The target is a bacterial ABM domain-containing protein.

Target sequence: MVIELLRFKVTPELRENYIQKDAEIWTTALAKYPGFLGKEVWINPHNTTEVIFIVRWETKEQWQAIPQADLQAIEKNFAQAFGDNYELLELAEYQVRKFAN

Starting minibinder sequence: NQEEEIEEAIEELFRMARALRKIKKELMEAEEGGGEEDEEEIEELKERFRDARADLLVLARFIFRHASDQ

Folding the sequences together gives this model.
């Protein structure tokens, strides 16, 4: 299992709308692809501008196989619905080796 | 082939980042230039900025997603 981490900075007043639009547009779209296992959205109580997406993929190959044109269309739809007051701060990959019993 | 794709995407990322900075500068200048006479131009610049920024974000994620195999 592969974890995709995305850390964003957003205007605090728009954070909840950002999370809602992400769920409606990005999460809904990603759920159609093979290997999507789910997505969590984390907020930081000590930094109200911070939103972290934790996306779980069954395999790295499935994560890499999403067509670039599809991702571009989804992101343009998202930006049209939300605006441009969000900034990508970090991308990270983690690989899960041990699961809880 | 995959290595060439990643290198081309990195070059495109830098080109798009420069284009985005230029659009942002044009938008700031248009908003300072009176605020009322170029409303259509301002809205067109905002849309261009939003679209270019969306493309840049997806390209950065593509580069990251595929480069981590290296």
């Amino acid at each position: 299992m592969v974890i995709e981490l995305l850390r964003f900075k957003v205007t605090p007043e728009l954070r909840e709308n950002y999370i809602q639009k992400d769920a409606e547009i990005w999460t809904t779209a990603l759920a159609k692809y093979p290997g999507f296992l789910g997505k969590e959205v984390w907020i930081n109580p000590h930094n109200t501008t911070e939103v972290i997406f934790i996306v779980r993929w069954e395999t790295k190959e499935q994560w890499q196989a999403i067509p670039q044109a599809d991702l571009q269309a989804i992101e343009k739809n998202f930006a049209q619905a939300f605006g441009d007051n969000y900034e990508l701060l970090e991308l990270a990959e983690y690989q899960v080796r041990k699961f809880a019993n | 082939n995959q290595e060439e794709e990643i290198e081309e995407a990195i070059e495109e990322l830098f080109r798009m980042a420069r284009a985005l900075r230029k659009i942002k500068k044009e938008l700031m200048e248009a908003e300072e230039g009176g605020g009322e006479e170029d409303e259509e131009e301002i809205e067109e610049l905002k849309e261009r900025f939003r679209d270019a920024r969306a493309d840049l974000l997806v390209l950065a994620r593509f580069i990251f997603r595929h480069a981590s195999d290296q």

All structures here are predicted by computer, and every outcome is calculated from the modelled interface rather than measured.

## Mutant 1: p.Met28Ala

The binder replacement p.Met28Ala leaves computed binding essentially unchanged. Position 28 lies in the binder's first helix, where neither methionine nor alanine keeps up any contact with the target. Shortening this side chain therefore takes nothing from the interface, and the starting design remains the running best.

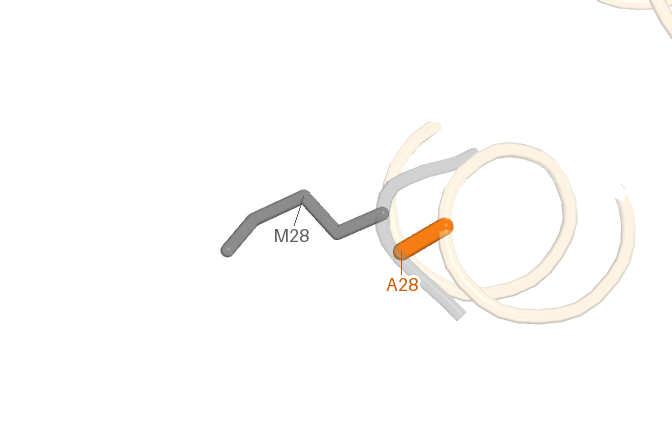
Binder replacement p.Met28Ala, with the old side chain in gray and the new in orange; target residues, blue in close-ups, are too distant to appear here. Only one of the repeated predictions is pictured each time, with dashes for its possible hydrogen bonds; the text counts only contacts that most of the models share.

## Mutant 2: p.Leu57Met/p.Phe62Thr

With p.Leu57Met/p.Phe62Thr, both in the second helix, the design is about as likely to bind as before, by the model. The flexible methionine keeps leucine's contacts with target Tyr86 and Leu88 and also reaches Phe8 and Glu75. Threonine rests against target Gln68, as phenylalanine did. Touching more of the target brings no clear gain here, and neither replacement is kept.

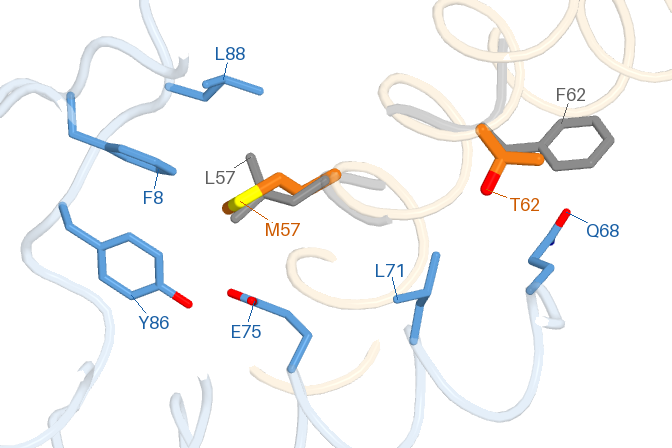
Binder replacements p.Leu57Met/p.Phe62Thr, with target Phe8, Gln68, Glu75, Tyr86 and Leu88.

## Mutant 3: p.Ala54Pro/p.His66Met

The pair p.Ala54Pro/p.His66Met is predicted to impair binding severely. In the running best, binder Ala54 sits against target Glu75 and Lys76, and binder His66 against target Gln64. The mutant cannot be placed reliably on the target and is dropped. Proline lacks the backbone NH needed for helical hydrogen bonding, so a distorted second helix is a plausible cause, although the methionine may contribute.

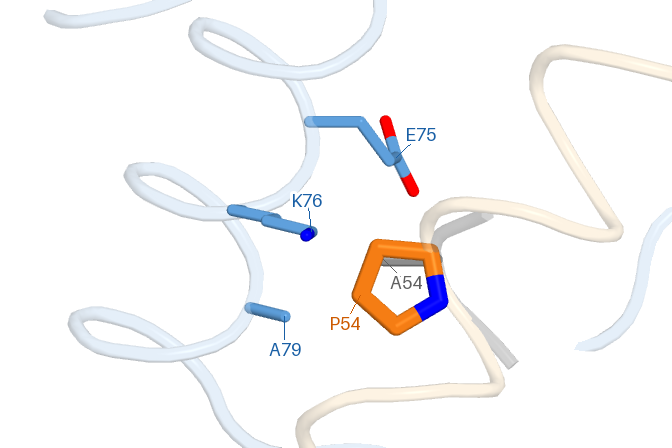
Binder replacement p.Ala54Pro, beside target Glu75, Lys76 and Ala79.

## Mutant 4: p.Ala52Leu/p.Leu57Ile

Computed binding goes up with p.Ala52Leu/p.Leu57Ile, which becomes the running best. Binder position 52 makes no lasting target contact with either side chain. At 57, isoleucine retains target Tyr86 and Leu88 and adds Glu75.

Nearby, binder Arg50 gains a salt bridge to target Asp84, and binder Arg53 gains hydrogen bonds to the backbone of target Gly83 and Asp84, while some contacts near the binder's C-terminus lapse. Isoleucine branches closer to the backbone than leucine and may seat the helix differently, but the effects of the two replacements cannot be separated.

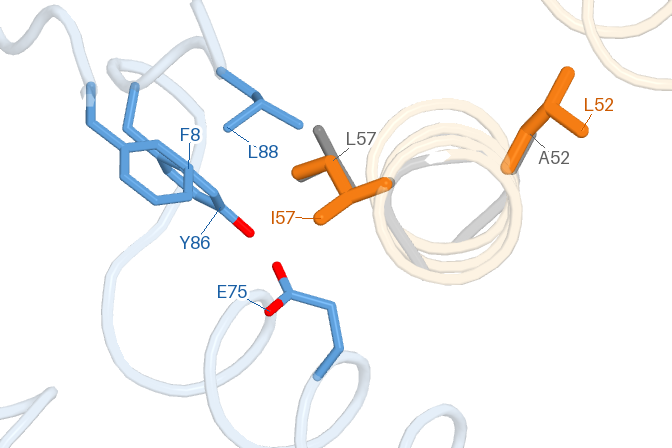
Binder replacements p.Ala52Leu/p.Leu57Ile, with target Phe8, Glu75, Tyr86 and Leu88.

## Mutant 5: p.Ile57Val/p.Ala60Arg

In silico, p.Ile57Val/p.Ala60Arg performs on a par with the running best. The shorter valine still touches target Glu75 but loses Tyr86 and Leu88. Binder Ala60 only grazed target Leu88 and Leu91, whereas arginine lies against Leu88 and hydrogen-bonds to its backbone. The gain at one position may offset the loss at the other. Neither replacement is carried forward.

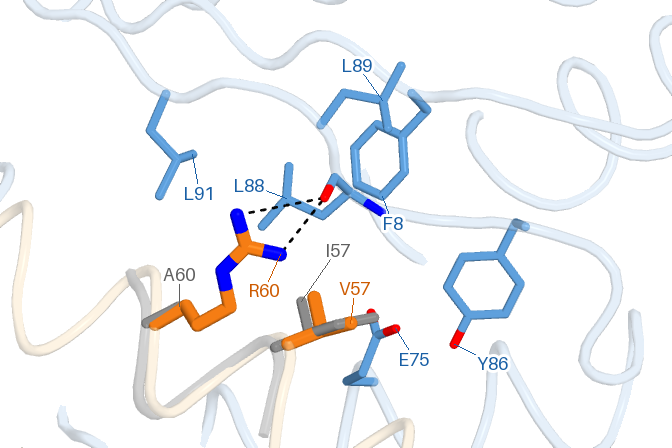
Binder replacements p.Ile57Val/p.Ala60Arg, near target Glu75, Tyr86, Leu88 and Leu91.

## Mutant 6: p.Val58Leu

The replacement p.Val58Leu is computed to be strongly unfavorable. Binder Val58 nestles among Gln68, Leu71, Gln72 and Glu75 of a target helix. Leucine extends to target Trp26 and stops packing against Gln68, though its backbone hydrogen bond to that residue survives. Binder Ile57 also loses target Glu75.

Leucine's shape may shift how the helices meet, but these modest changes do not readily explain so large a drop. Valine stays.

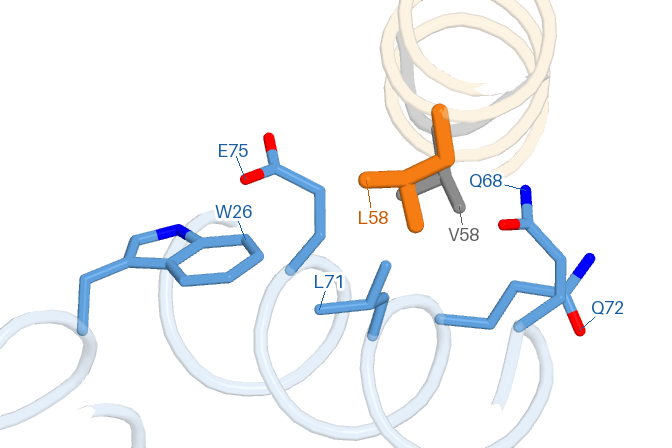
Binder replacement p.Val58Leu, among target Trp26, Gln68, Leu71, Gln72 and Glu75.

## Mutant 7: p.Arg53Tyr/p.Val58Tyr

Computed binding hardly moves with p.Arg53Tyr/p.Val58Tyr, and the running best stands. Binder Tyr53 loses arginine's hydrogen bonds to the backbone of target Gly83 and Asp84, but still touches Asp84 and Tyr86 and keeps the bond to the Tyr86 backbone. Binder Tyr58 lies along target Gln68, Leu71 and Gln72. Since a large ring is accommodated at 58, at least in this pairing, bulk alone is a poor explanation for the leucine result.

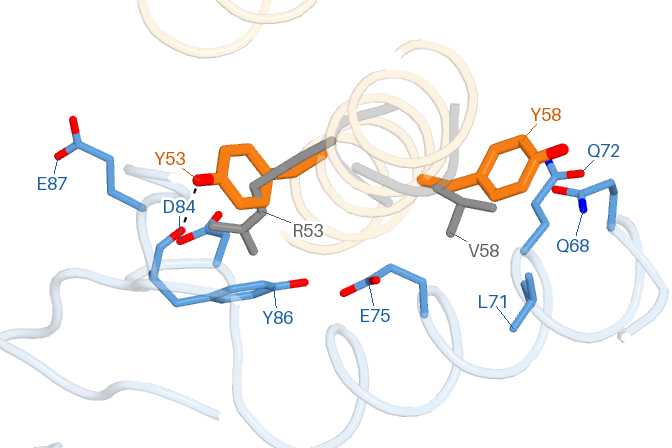
Binder replacements p.Arg53Tyr/p.Val58Tyr, with target Gln68, Leu71, Gln72, Asp84 and Tyr86.

## Mutant 8: p.Ile57Arg/p.Ser68Thr

A design carrying p.Ile57Arg/p.Ser68Thr is far less likely to bind, by the model. Binder Ile57 contacted target Glu75, Tyr86 and Leu88, while Ser68, in the binder's C-terminal tail, hydrogen-bonded to target Lys60 and Glu93. The mutant yields no trustworthy arrangement of the two chains and is discarded. Pushing a long, charged arginine into a largely hydrophobic patch is probably costly, although threonine's share is unknown.

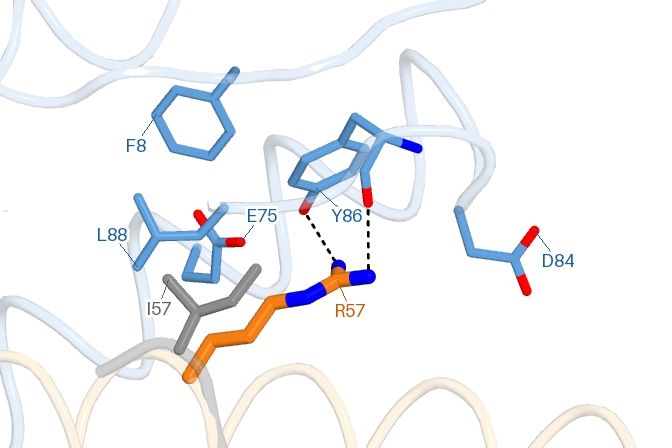
Binder replacement p.Ile57Arg, facing target Phe8, Glu75, Asp84, Tyr86 and Leu88.

## Mutant 9: p.Glu47Gln/p.Phe62His

The combination p.Glu47Gln/p.Phe62His is computed to be roughly neutral and is not adopted. Binder residue 47 only brushes target Gln80, whether charged or not. Binder His62 keeps the contact with target Gln68 and adds a hydrogen bond to it, but binder Val58 and Arg65 lose theirs to the same residue. The polar contacts appear to be redistributed with little net benefit.

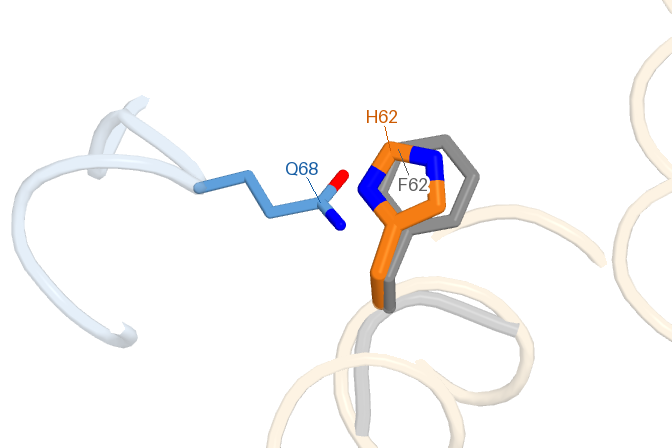
Binder replacement p.Phe62His, next to target Gln68.

## Mutant 10: p.Phe64Leu

On its own, p.Phe64Leu is predicted to improve binding. Near the end of the binder's second helix, Phe64 touched target Trp63, Leu91, Ala92 and Glu93. Leucine retains the hydrophobic partners and gives up Glu93, and neighboring binder Arg65 regains contact with target Gln64.

A smaller aliphatic side chain may fit this nonpolar patch more comfortably than a rigid ring. Leu64 joins Leu52 and Ile57 in the running best.

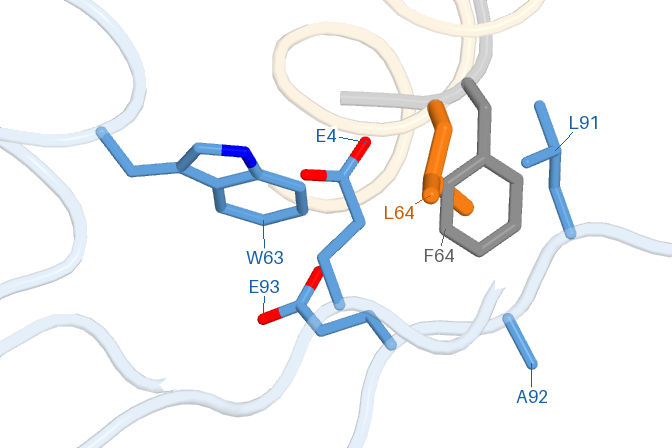
Binder replacement p.Phe64Leu, with target Trp63, Leu91, Ala92 and Glu93.

## Mutant 11: p.His66Arg

The p.His66Arg mutant underperforms the running best in silico, so histidine is retained. Binder His66 leans on target Gln64, whereas arginine finds no stable partner. The salt bridge from binder Asp69 to target Lys60 also disappears. The compact ring may simply hold its place at the edge of the interface better than a long, mobile side chain does.

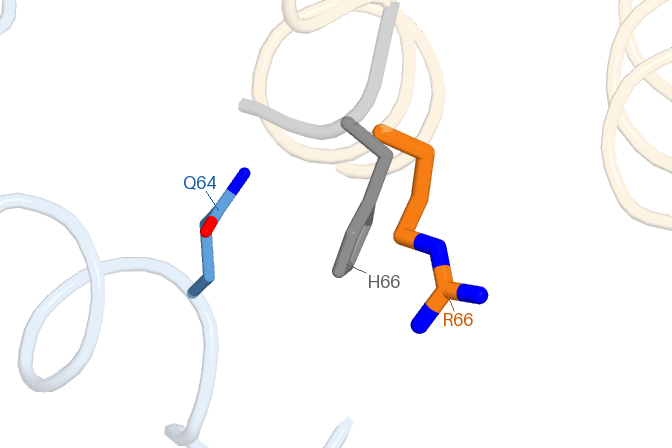
Binder replacement p.His66Arg, beside target Gln64.

## Mutant 12: p.Arg53Phe

With p.Arg53Phe, computed binding goes down sharply. Binder Arg53 hydrogen-bonds to the backbone of target Gly83, Asp84 and Tyr86, where a loop runs into a strand. Phenylalanine has no side-chain donor and merely rests on Tyr86.

Compare the tyrosine of mutant 7, which differs by a hydroxyl, keeps the Tyr86 hydrogen bond and is tolerated. That bond therefore seems to matter, though the two mutants differ elsewhere too. The running best is unchanged.

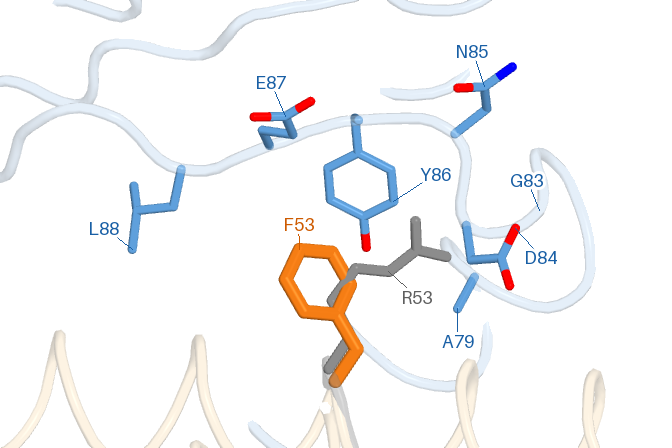
Binder replacement p.Arg53Phe, alongside target Gly83, Asp84, Asn85 and Tyr86.

## Mutant 13: p.Arg61Leu/p.Phe62Gly

The pair p.Arg61Leu/p.Phe62Gly is predicted to make little difference to binding and is not kept. Binder Arg61 forms a salt bridge with target Glu4 and touches Leu6, Trp26 and Leu91; leucine retains only Leu91. Glycine at 62 scarcely reaches target Gln68.

Elsewhere, binder Asp55 gains a hydrogen bond to target Gln72, and binder Ile57 meets target Phe8, which may compensate. The bridge between binder Asp69 and target Lys60 is lost here too, so its loss alone is unlikely to explain mutant 11.

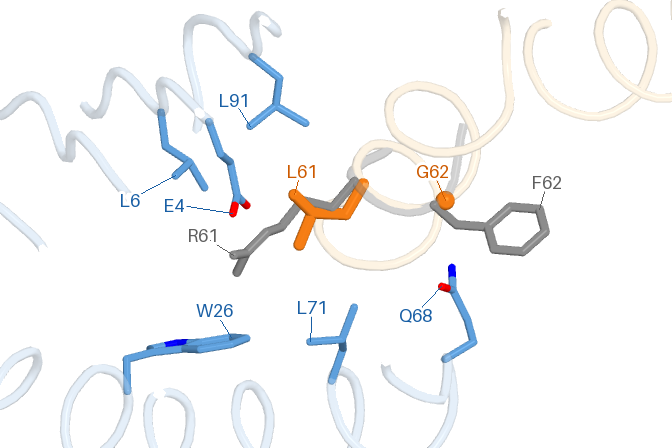
Binder replacements p.Arg61Leu/p.Phe62Gly, with target Glu4, Leu6, Trp26, Gln68 and Leu91.

## Mutant 14: p.Leu64Glu

By the model, p.Leu64Glu makes the design much less likely to bind. Glutamate still touches target Leu91 and Ala92 but loses leucine's contact with Trp63. Although it hydrogen-bonds to the backbone of target Glu93, it also brings a negative charge close to that residue's own. Repulsion and the cost of stripping water from a carboxylate in a nonpolar patch probably outweigh the new bond. Leucine stays.

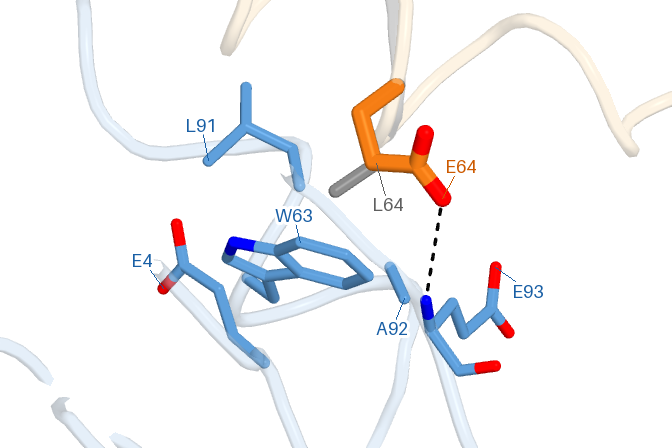
Binder replacement p.Leu64Glu, among target Glu4, Trp63, Leu91, Ala92 and Glu93.

## Mutant 15: p.Ile57Tyr/p.Phe62Leu

Together, p.Ile57Tyr/p.Phe62Leu are computed to be unfavorable and are left behind. Tyrosine gives up isoleucine's contact with target Glu75, spreads across Phe8, Tyr86, Glu87 and Leu88, and hydrogen-bonds to the Leu88 backbone. Binder Leu62 keeps the contact with target Gln68.

Meanwhile, binder Val58 loses its hold on target Gln68 and Glu75. The large ring at 57 may gain contacts at its neighbor's expense, though an effect of Leu62 cannot be excluded.

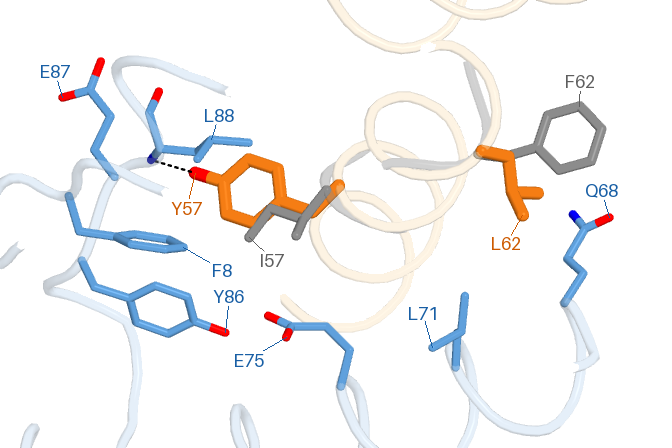
Binder replacements p.Ile57Tyr/p.Phe62Leu, near target Phe8, Gln68, Glu75, Tyr86, Glu87 and Leu88.

## Mutant 16: p.Arg65Gln/p.His66Tyr

In silico, p.Arg65Gln/p.His66Tyr underperforms by a wide margin. Binder Gln65 stays against target Trp63 and Gln64, but trades arginine's hydrogen bonds with target Gln68 and the Ile66 backbone for bonds with Lys60 and the Trp63 backbone. Binder Tyr66 touches target Gln64, as histidine did.

Farther along the helix, binder Val58 loses target Glu75, and binder Arg61 loses target Leu6. This suggests a shift in how the helix sits, which cannot be assigned to either replacement alone. Both are dropped.

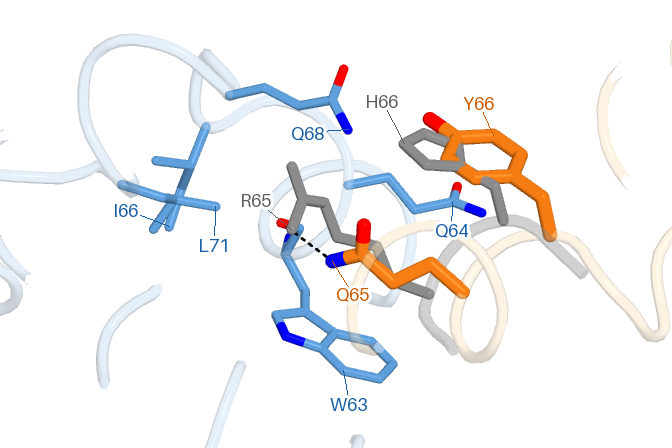
Binder replacements p.Arg65Gln/p.His66Tyr, with target Trp63, Gln64, Ile66 and Gln68.

## Mutant 17: p.Arg53Asn/p.Val58Ser

The p.Arg53Asn/p.Val58Ser mutant outperforms the running best in silico and takes its place. Of arginine's contacts, binder Asn53 keeps only the hydrogen bond to the backbone of target Tyr86, consistent with that bond being the important one. Binder Ser58 retains the backbone hydrogen bond to target Gln68, but its packing narrows to Gln72.

Binder Asp55 gains a hydrogen bond to target Gln72, and binder Lys46 and Arg50 settle against target Asp84, although the Arg50 salt bridge is lost. Smaller polar side chains may let the helix sit more comfortably, but the contacts do not fully explain the gain or show which replacement provides it.

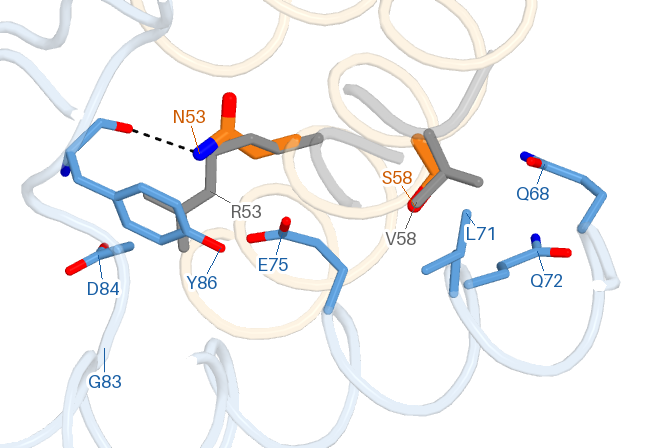
Binder replacements p.Arg53Asn/p.Val58Ser, with target Gln68, Gln72, Asp84 and Tyr86.

## The resulting design

The best design overall is mutant 17, which carries p.Ala52Leu/p.Arg53Asn/p.Leu57Ile/p.Val58Ser/p.Phe64Leu relative to the start. It is far more likely to bind than the starting design, by the model, and its interface is predicted with confidence.

Final sequence: NQEEEIEEAIEELFRMARALRKIKKELMEAEEGGGEEDEEEIEELKERFRDLNADLISLARFILRHASDQ

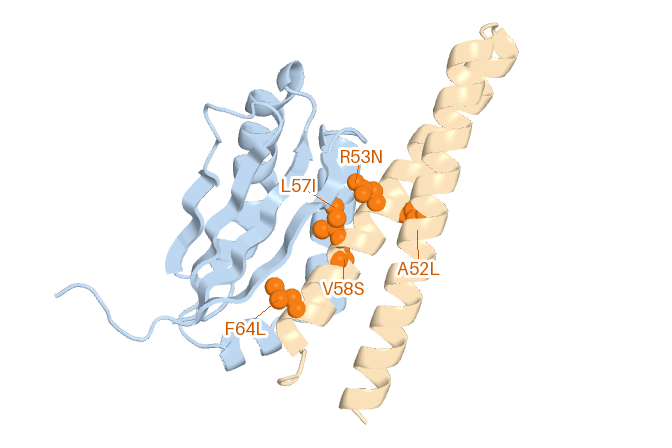
The whole final complex, with the target in pale blue, the binder in pale orange and the side chains that differ from the start as orange spheres.

## What this target wants from a binder

The predictions favor an interface carried by the binder's second helix, from Lys46 to His66, with medium-sized hydrophobic side chains at 57 and 64. Leucine at 64, against target Trp63, Leu91 and Ala92, is the only gain traced to a single replacement. Isoleucine at 57 suits the patch of target Phe8, Tyr86 and Leu88, where methionine and valine are also tolerated in paired replacements.

Around these anchors, the predictions favor polar contacts. Binder position 53 appears to need a side chain that can hydrogen-bond to the backbone of target Tyr86, and asparagine there does best, paired with serine at 58. Binder Arg65 and His66 are worth keeping beside target Gln64, and the final model also pairs binder Asp55 with target Gln72 and Lys76. Binder positions 28, 47 and 62 look more permissive.

The clearest things to avoid in the binder are glutamate at 64, phenylalanine at 53, leucine at 58 and, less severely, arginine at 66. On the weaker evidence of paired replacements, the predictions also disfavor proline at 54, within the contacting helix, and arginine or tyrosine at 57.